# Shaping a nanobody against an ACT domain-containing protein

Our target is an ACT domain-containing protein from an unclassified Marinobacter, possibly just one domain of it.

Target sequence: MSQPTAQEYQIDCQMTSEPAALERLCQVVRVRGFEVTDVNASLRDQQWRIALTVRGSRSVEMLRKQLEKLHTVERVIADAALRVTQRSA

Starting nanobody: QVQLQESGGGSVQAGGSLTLSCAASGYTSSIYMTGWFRQAPGKENEGVAAILRSGGSTTYADSVKGRFTISRDNAKDTVYLRMNSLKPEDTAIYYCASLTSDRRTRPLDLYWGQGTQVTVSS

Predicted starting complex, target first:
Amino acid sequence: MSQPTAQEYQIDCQMTSEPAALERLCQVVRVRGFEVTDVNASLRDQQWRIALTVRGSRSVEMLRKQLEKLHTVERVIADAALRVTQRSA
Amino acid sequence: QVQLQESGGGSVQAGGSLTLSCAASGYTSSIYMTGWFRQAPGKENEGVAAILRSGGSTTYADSVKGRFTISRDNAKDTVYLRMNSLKPEDTAIYYCASLTSDRRTRPLDLYWGQGTQVTVSS
């Protein structure tokens, strides 16, 4: 019996620096059931740019849509993490 | 769960220095990032600096780059914010916050300290 393979995704959120923005981000990620395997962050123009590496088998598009609904979030980009695997012929 | 306690705030003349500390206790192995935020009277809360647990990468708001340095002492579970060349506009309550992920079922949580006042006189 095969199991769904968990995939890694890069989620880039640009948001206001308000404490509520970060709290809401945490709530949405938790509810969608993705594991966070890395966090990166930068500050620019008084905004947080939060980059998460997440892993899960659920729909990342649904995660992205939920994050975009937050009024403190200006932009969300979600991409599959690039994976390069060499194969022997 | 994680608890954070700030310390090191106070009053200083413009051009002076202060070092803030953010001591973490509890499930500190779950912390991925700790950051400093500040709120001046009548202004929105803003991010100041952050340090990532993995790799120790740092980031700073443009307004404090070159003046503030964030660092971490893993043996003490403490993050520091060394603030040099302080200006009156740096006057604020400073808060630390940590983003955590402690299990697969709790992918991201946020914990806050209670805040410490920094006052810079001209």
């Amino acid at each position: 019996m095969s199991q769904p393979t968990a995939q890694e995704y890069q989620i880039d959120c640009q948001m206001t620096s308000e404490p509520a923005a970060l709290e809401r981000l945490c709530q949405v990620v938790r509810v969608r059931g993705f594991e966070v395997t890395d966090v990166n962050a930068s500050l620019r123009d008084q905004q947080w740019r939060i980059a998460l590496t997440v892993r899960g088998s659920r729909s990342v598009e649904m995660l992205r849509k939920q994050l975009e609904k937050l009024h403190t979030v200006e932009r969300v980009i979600a991409d599959a993490a690039l994976r390069v695997t060499q194969r022997s012929a | 769960q994680v608890q954070l306690q700030e310390s090191g705030g106070g009053s200083v003349q413009a051009g002076g220095s202060l070092t803030l500390s953010c001591a973490a206790s509890g499930y500190t192995s779950s912390i991925y990032m700790t950051g400093w935020f500040r709120q001046a009277p009548g202004k929105e809360n803003e991010g100041v600096a952050a340090i990532l647990r993995s790799g120790g990468s740092t980031t700073y708001a443009d307004s404090v780059k070159g003046r503030f340095t964030i660092s971490r002492d893993n043996a003490k579970d403490t993050v520091y914010l060394r603030m040099n060349s302080l200006k009156p506009e740096d006057t604020a309550i400073y808060y630390c916050a940590s983003l955590t992920s402690d299990r697969r079922t709790r992918p991201l949580d946020l914990y806050w300290g209670q805040g410490t006042q920094v006052t810079v006189s001209s």

The site spans a target helix carrying P19, L22, E23, C26 and R30, and neighbouring strands carrying E35 through L43, W48 and L52. Numbering is sequential along each chain and follows no antibody scheme. All structures and binding effects here are computed, not measured.

Each variant mutates the reference, meaning the best nanobody so far, and is compared with it.

## 1. Y32M/A50G/P107S

In CDR1, Y32 hydrogen-bonds to the target's V36 backbone and touches T37, D38 and V39. A50 in CDR2 meets target W48, and P107 in CDR3 meets target R30. True or false: this variant and the starting nanobody are predicted to bind about equally?

Result: True, so the start remains the reference. M32 keeps only target D38 and V39, G50 has no stable contact, S107 grazes R30, and binder L108 loses target L52. The contacts do not explain why these losses cost so little.

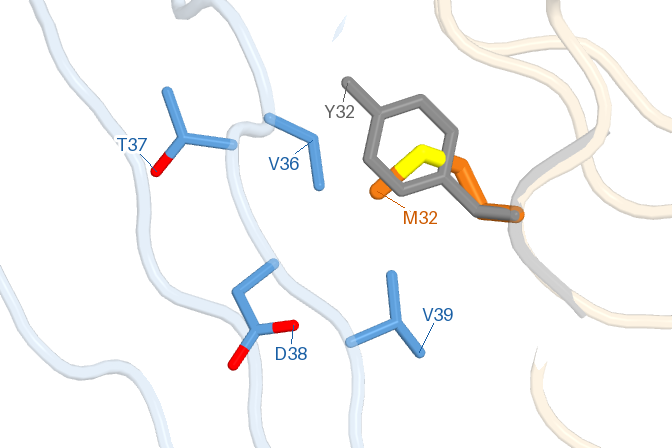
Y32M beside target V36 to V39, with the old side chain gray, the new orange and the target blue. In every panel, a dashed line is a polar contact in that particular model; the text goes by what most predictions agree on, which may be fewer bonds.

## 2. Y32L/L52F/D109Y

Binder Y32 lies along target V36 to V39, binder L52 in CDR2 touches target N40, and D109 in CDR3 forms a salt bridge with target R30. How does this variant compare in predicted affinity?

Result: It outperforms the reference and replaces it. L32 touches only target V39, F52 spans V39, N40 and A41, and Y109 rests against R30. Binder L99 also reaches V39. More hydrophobic cover on the strand may help, but no single mutation can take the credit.

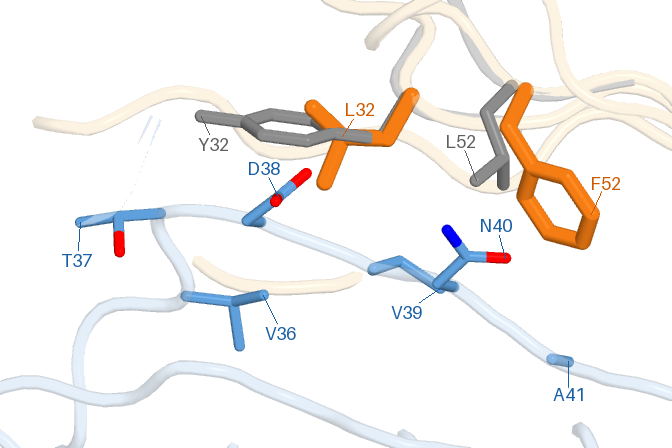
Y32L/L52F beside target V36 to A41.

## 3. L32F/L108I/Y109D

Binder L32 touches target V39, and Y109 touches R30. L108 in CDR3 nestles among target C26, V29 and V36, with a backbone hydrogen bond to R30. Do these mutations improve predicted recognition?

Result: No, it worsens sharply, and no reliable pose emerges. Aspartate at 109 is tolerated in the starting nanobody, so suspicion falls on the aromatic ring at 32 or the altered branching at 108.

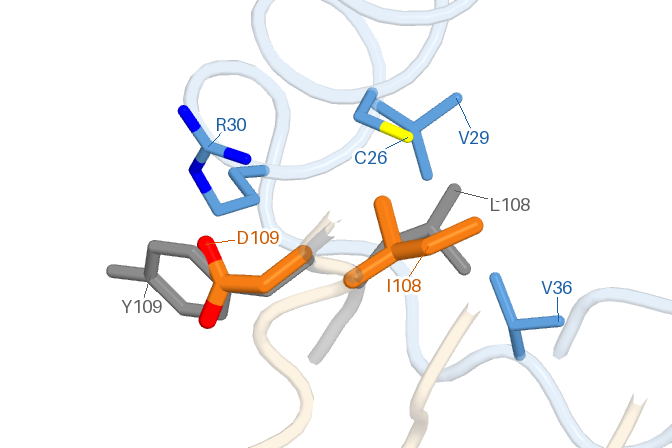
L108I/Y109D overlaid on the reference pose, with target C26, V29, R30 and V36.

## 4. P107Y

Binder P107 rests against target R30. What does tyrosine here do to modelled binding?

Result: It leaves binding about unchanged, and the reference keeps proline. Y107 also meets R30, suggesting that quite different side chains can supply this contact.

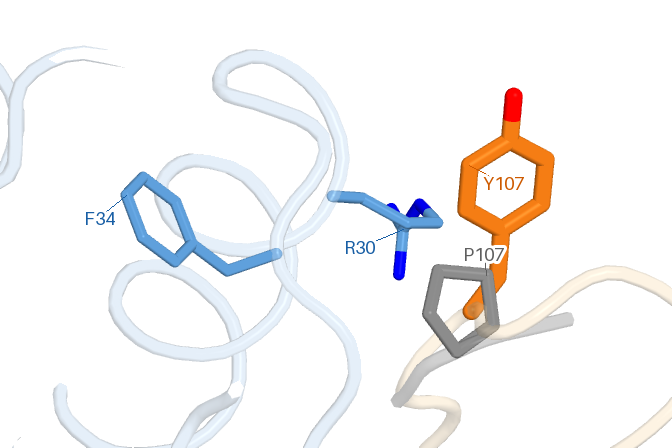
P107Y beside target R30 and F34.

## 5. S101N/L108D

In CDR3, S101 hydrogen-bonds to the target's V36 backbone, while L108 contacts target C26, V29 and V36. True or false: predicted binding stays about the same?

Result: False; it is far worse, with no dependable pose. Burying a charge in a hydrophobic patch is a likely cost, though N101 may also disturb the hydrogen bond.

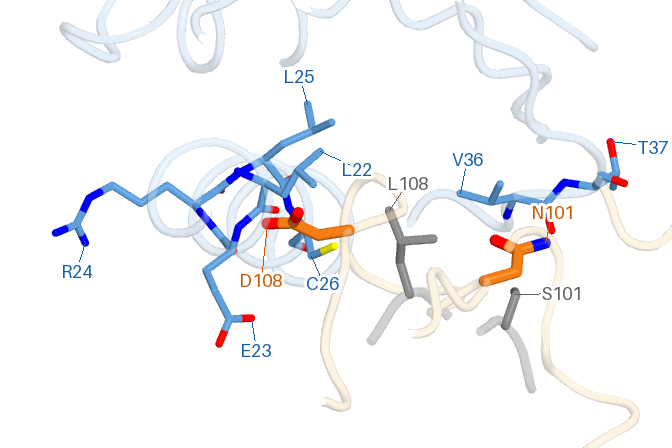
S101N/L108D overlaid on the reference pose, with target L22 to C26, V36 and T37.

## 6. L32F/S54D

Binder L32 contacts target V39, and S54 in CDR2 just brushes target D38. Where does this variant's predicted affinity stand?

Result: It falls far short of the reference, and its placement is uncertain. D54 may repel D38, or F32 may fit poorly; the pairing leaves both possibilities open.

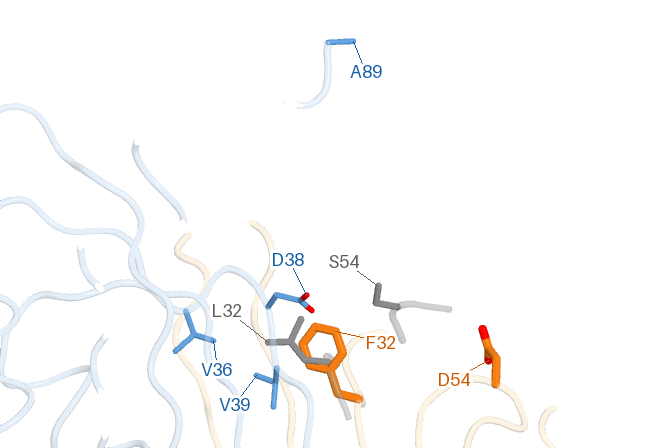
L32F/S54D with target V36, D38 and V39.

## 7. F52Y

Binder F52 covers target V39, N40 and A41. Does adding a hydroxyl improve computed recognition?

Result: No, recognition is much worse, and the complex cannot be modelled with confidence. The hydroxyl may crowd the strand or become buried without a hydrogen-bond partner.

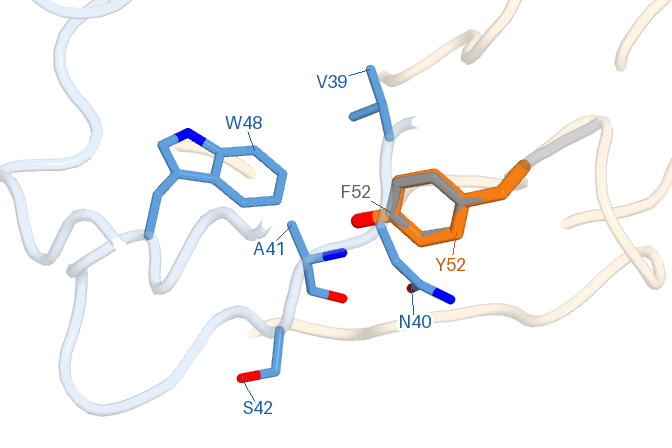
F52Y overlaid on the reference pose, with target V39 to S42 and W48.

## 8. T59Q/R103K

T59 in CDR2 touches target S42 and hydrogen-bonds to the L43 backbone. R103 in CDR3 skims target E35. What do these mutations do to predicted binding?

Result: They impair it severely, leaving no trustworthy pose. Glutamine may be too long to preserve threonine's hydrogen bond, although R103K could contribute.

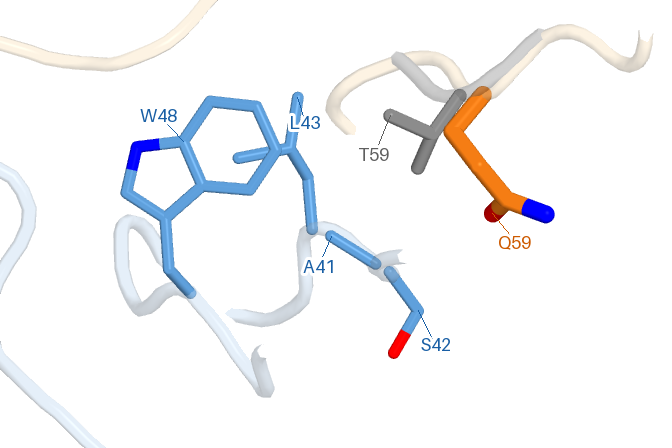
T59Q beside target A41, S42, L43 and W48.

## 9. L108R/Y109K/L110Y

In CDR3, L108 meets target C26, V29 and V36, Y109 meets R30, and L110 meets L22 and E23. True or false: variant and reference are expected to bind about equally?

Result: False; the variant is predicted to bind far worse and has no convincing pose. Replacing both leucines with larger, more polar residues plausibly spoils the fit against the helix, but the three effects are entangled.

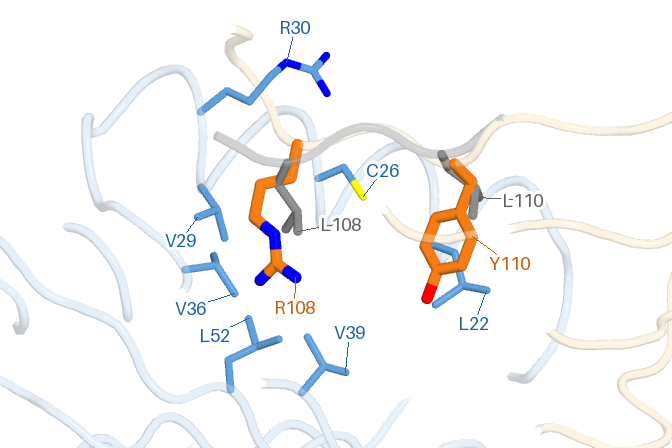
L108R/L110Y overlaid on the reference pose, with target L22, C26, V29, R30 and V36.

## 10. F52I/P107Y

Binder F52 lies over target V39, N40 and A41, while P107 touches target R30. How does predicted affinity compare with the reference?

Result: It is higher, and both mutations carry forward. I52 keeps N40 and A41, Y107 keeps R30, and binder M33 gains target A41. Since P107Y alone changes little, F52I probably drives the gain, perhaps because a smaller hydrophobe lets M33 approach the strand.

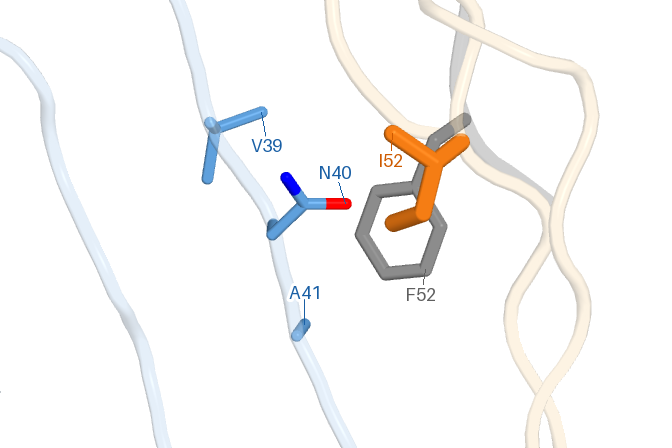
F52I beside target V39, N40 and A41.

## 11. Y109K

Binder Y109 leans on target R30. Does lysine confer better predicted recognition?

Result: No; recognition is essentially unaffected, and tyrosine stays. K109 loses R30 and only grazes target C26, suggesting that this side chain contributes little. That points toward the leucine replacements as the trouble in variant 9.

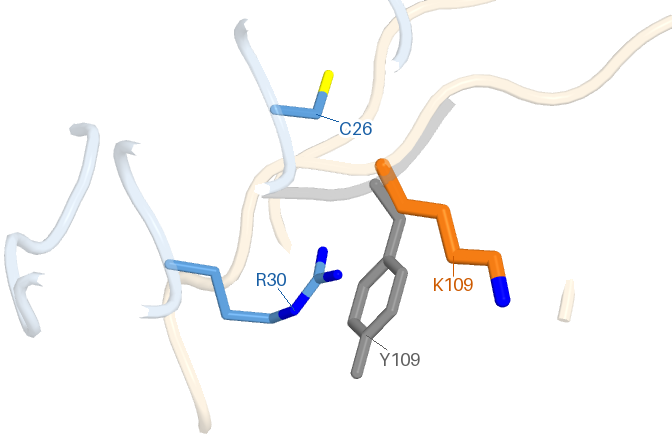
Y109K beside target C26 and R30.

## 12. R106Y

R106 in CDR3 lies against target E35. What happens to modelled binding with tyrosine here?

Result: It is greatly impaired, and the new contacts cannot be assigned reliably. A flexible, positive side chain probably suits the acidic E35 better than a neutral ring does.

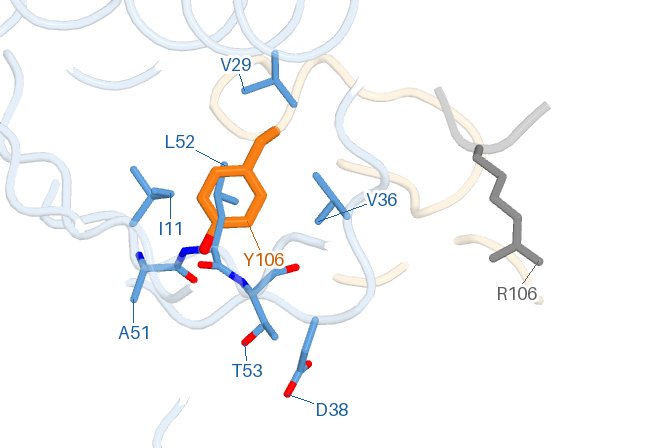
R106Y overlaid on the reference pose, with target V29, V36, D38 and L52.

## 13. L32T

Binder L32 sits against target V39. True or false: threonine gives about the same predicted binding?

Result: False; it is far weaker, with no credible pose. Threonine is shorter and more polar, and may fail to cover V39 as leucine, methionine and tyrosine do.

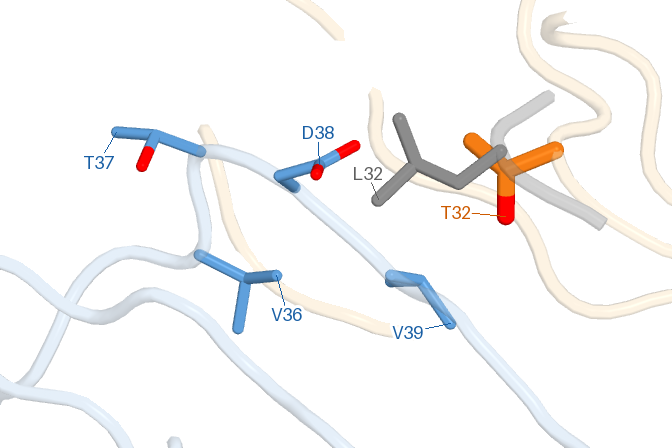
L32T beside target V36 to V39.

## 14. Y107R

Binder Y107 contacts target R30. How does the arginine variant compare in expected affinity?

Result: It surpasses the reference and takes its place. R107 still lies against R30 despite their like charges, and framework F37 gains target P19. The long side chain may make contact while holding its charge clear, allowing the nanobody to settle differently.

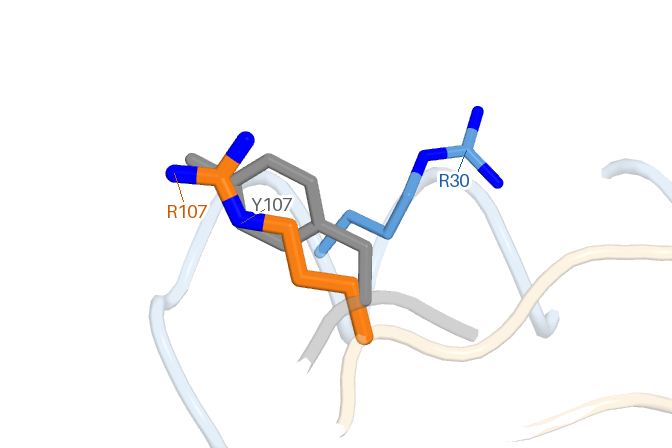
Y107R beside target R30.

## 15. T105S/L108Y

T105 in CDR3 scarcely reaches target E35. Binder L108 contacts target C26, V36 and L52, with a backbone hydrogen bond to R30. Does this pair improve predicted recognition?

Result: No, it deteriorates greatly, and the pose is unresolved. Tyrosine may be too bulky for leucine's niche, though T105S is not ruled out.

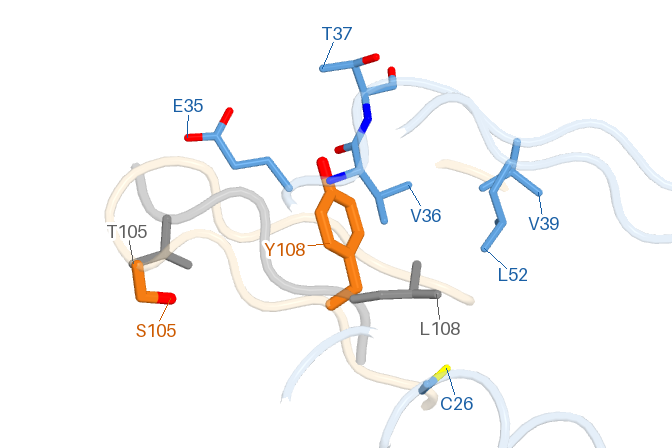
T105S/L108Y overlaid on the reference pose, with target C26, E35, V36 and L52.

## 16. L99P/L110Q

In CDR3, L99 touches target V39, and L110 touches target L22 and E23. What do these mutations do to computed binding?

Result: They weaken it drastically, and no clear pose remains. Proline may distort the loop, glutamine may weaken a hydrophobic contact, or both.

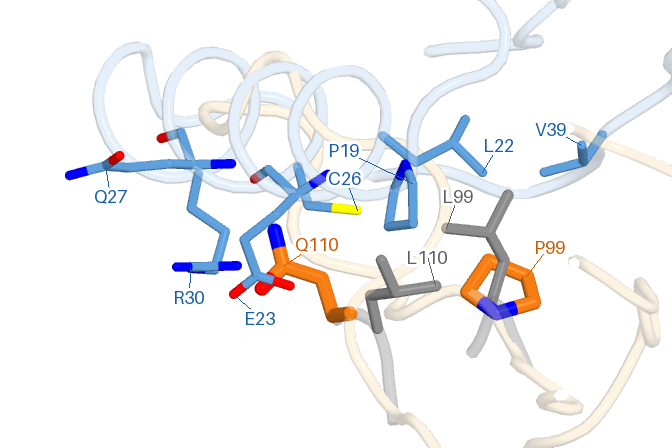
L99P/L110Q overlaid on the reference pose, with target L22, E23, C26 and V39.

## 17. S30G

Binder S30 in CDR1 makes no lasting contact with the target. True or false: variant and reference are predicted to bind about equally?

Result: False; predicted binding improves, and the mutation is kept. G30 has no stable contact either, but binder M33 gains target V39, R106 forms a salt bridge with target E35, and R107 reaches target G33. Glycine's backbone freedom may help indirectly, by letting the loops settle.

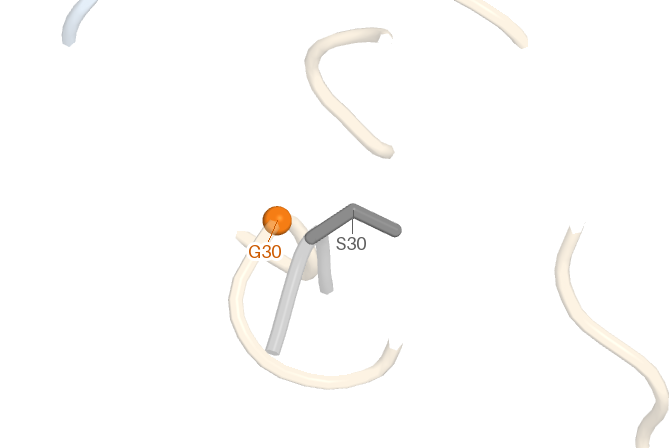
S30G, with no target residue near enough to draw.

## What this target wants

The best design carries S30G/Y32L/L52I/P107R/D109Y and is predicted to bind far better than the start, with a confidently modelled interface.

Final nanobody: QVQLQESGGGSVQAGGSLTLSCAASGYTSGILMTGWFRQAPGKENEGVAAIIRSGGSTTYADSVKGRFTISRDNAKDTVYLRMNSLKPEDTAIYYCASLTSDRRTRRLYLYWGQGTQVTVSS

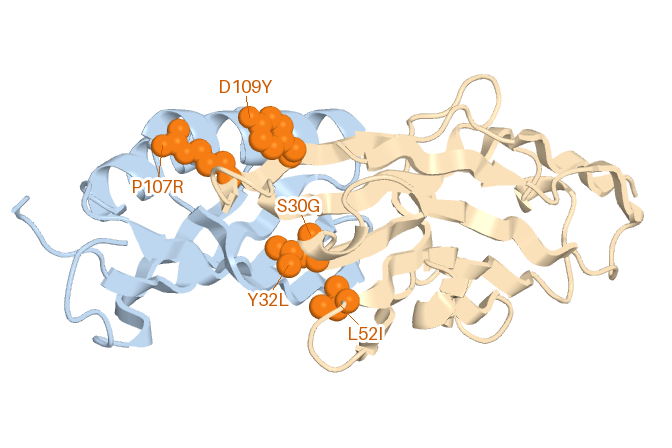
The final complex, with the target pale blue, the binder pale orange and the mutated side chains as orange spheres.

Along the target strand from T37 to A41, the predictions favor medium-sized hydrophobic side chains: binder L32, M33 and I52. Small polar residues flank them, with S101 and T59 hydrogen-bonding to the target backbone at V36 and L43, and S54 to target D38.

Against the helix, they favor keeping binder L108 and L110, although these are only ever changed alongside other residues. The unmutated framework residues F37, N45 and W112 cover target P19. Arginine is favored at binder 106, opposite target E35, and at the more tolerant 107. Binder position 109 accepts varied side chains, and glycine at 30 helps without steady contact.

The predictions argue against threonine at binder 32 and tyrosine at 52 or 106. With less certainty, because the evidence comes from combined mutations, they also discourage charge or reshaping at 108, more polar residues at 110, phenylalanine at 32, glutamine at 59, proline at 99 and an acid facing target D38.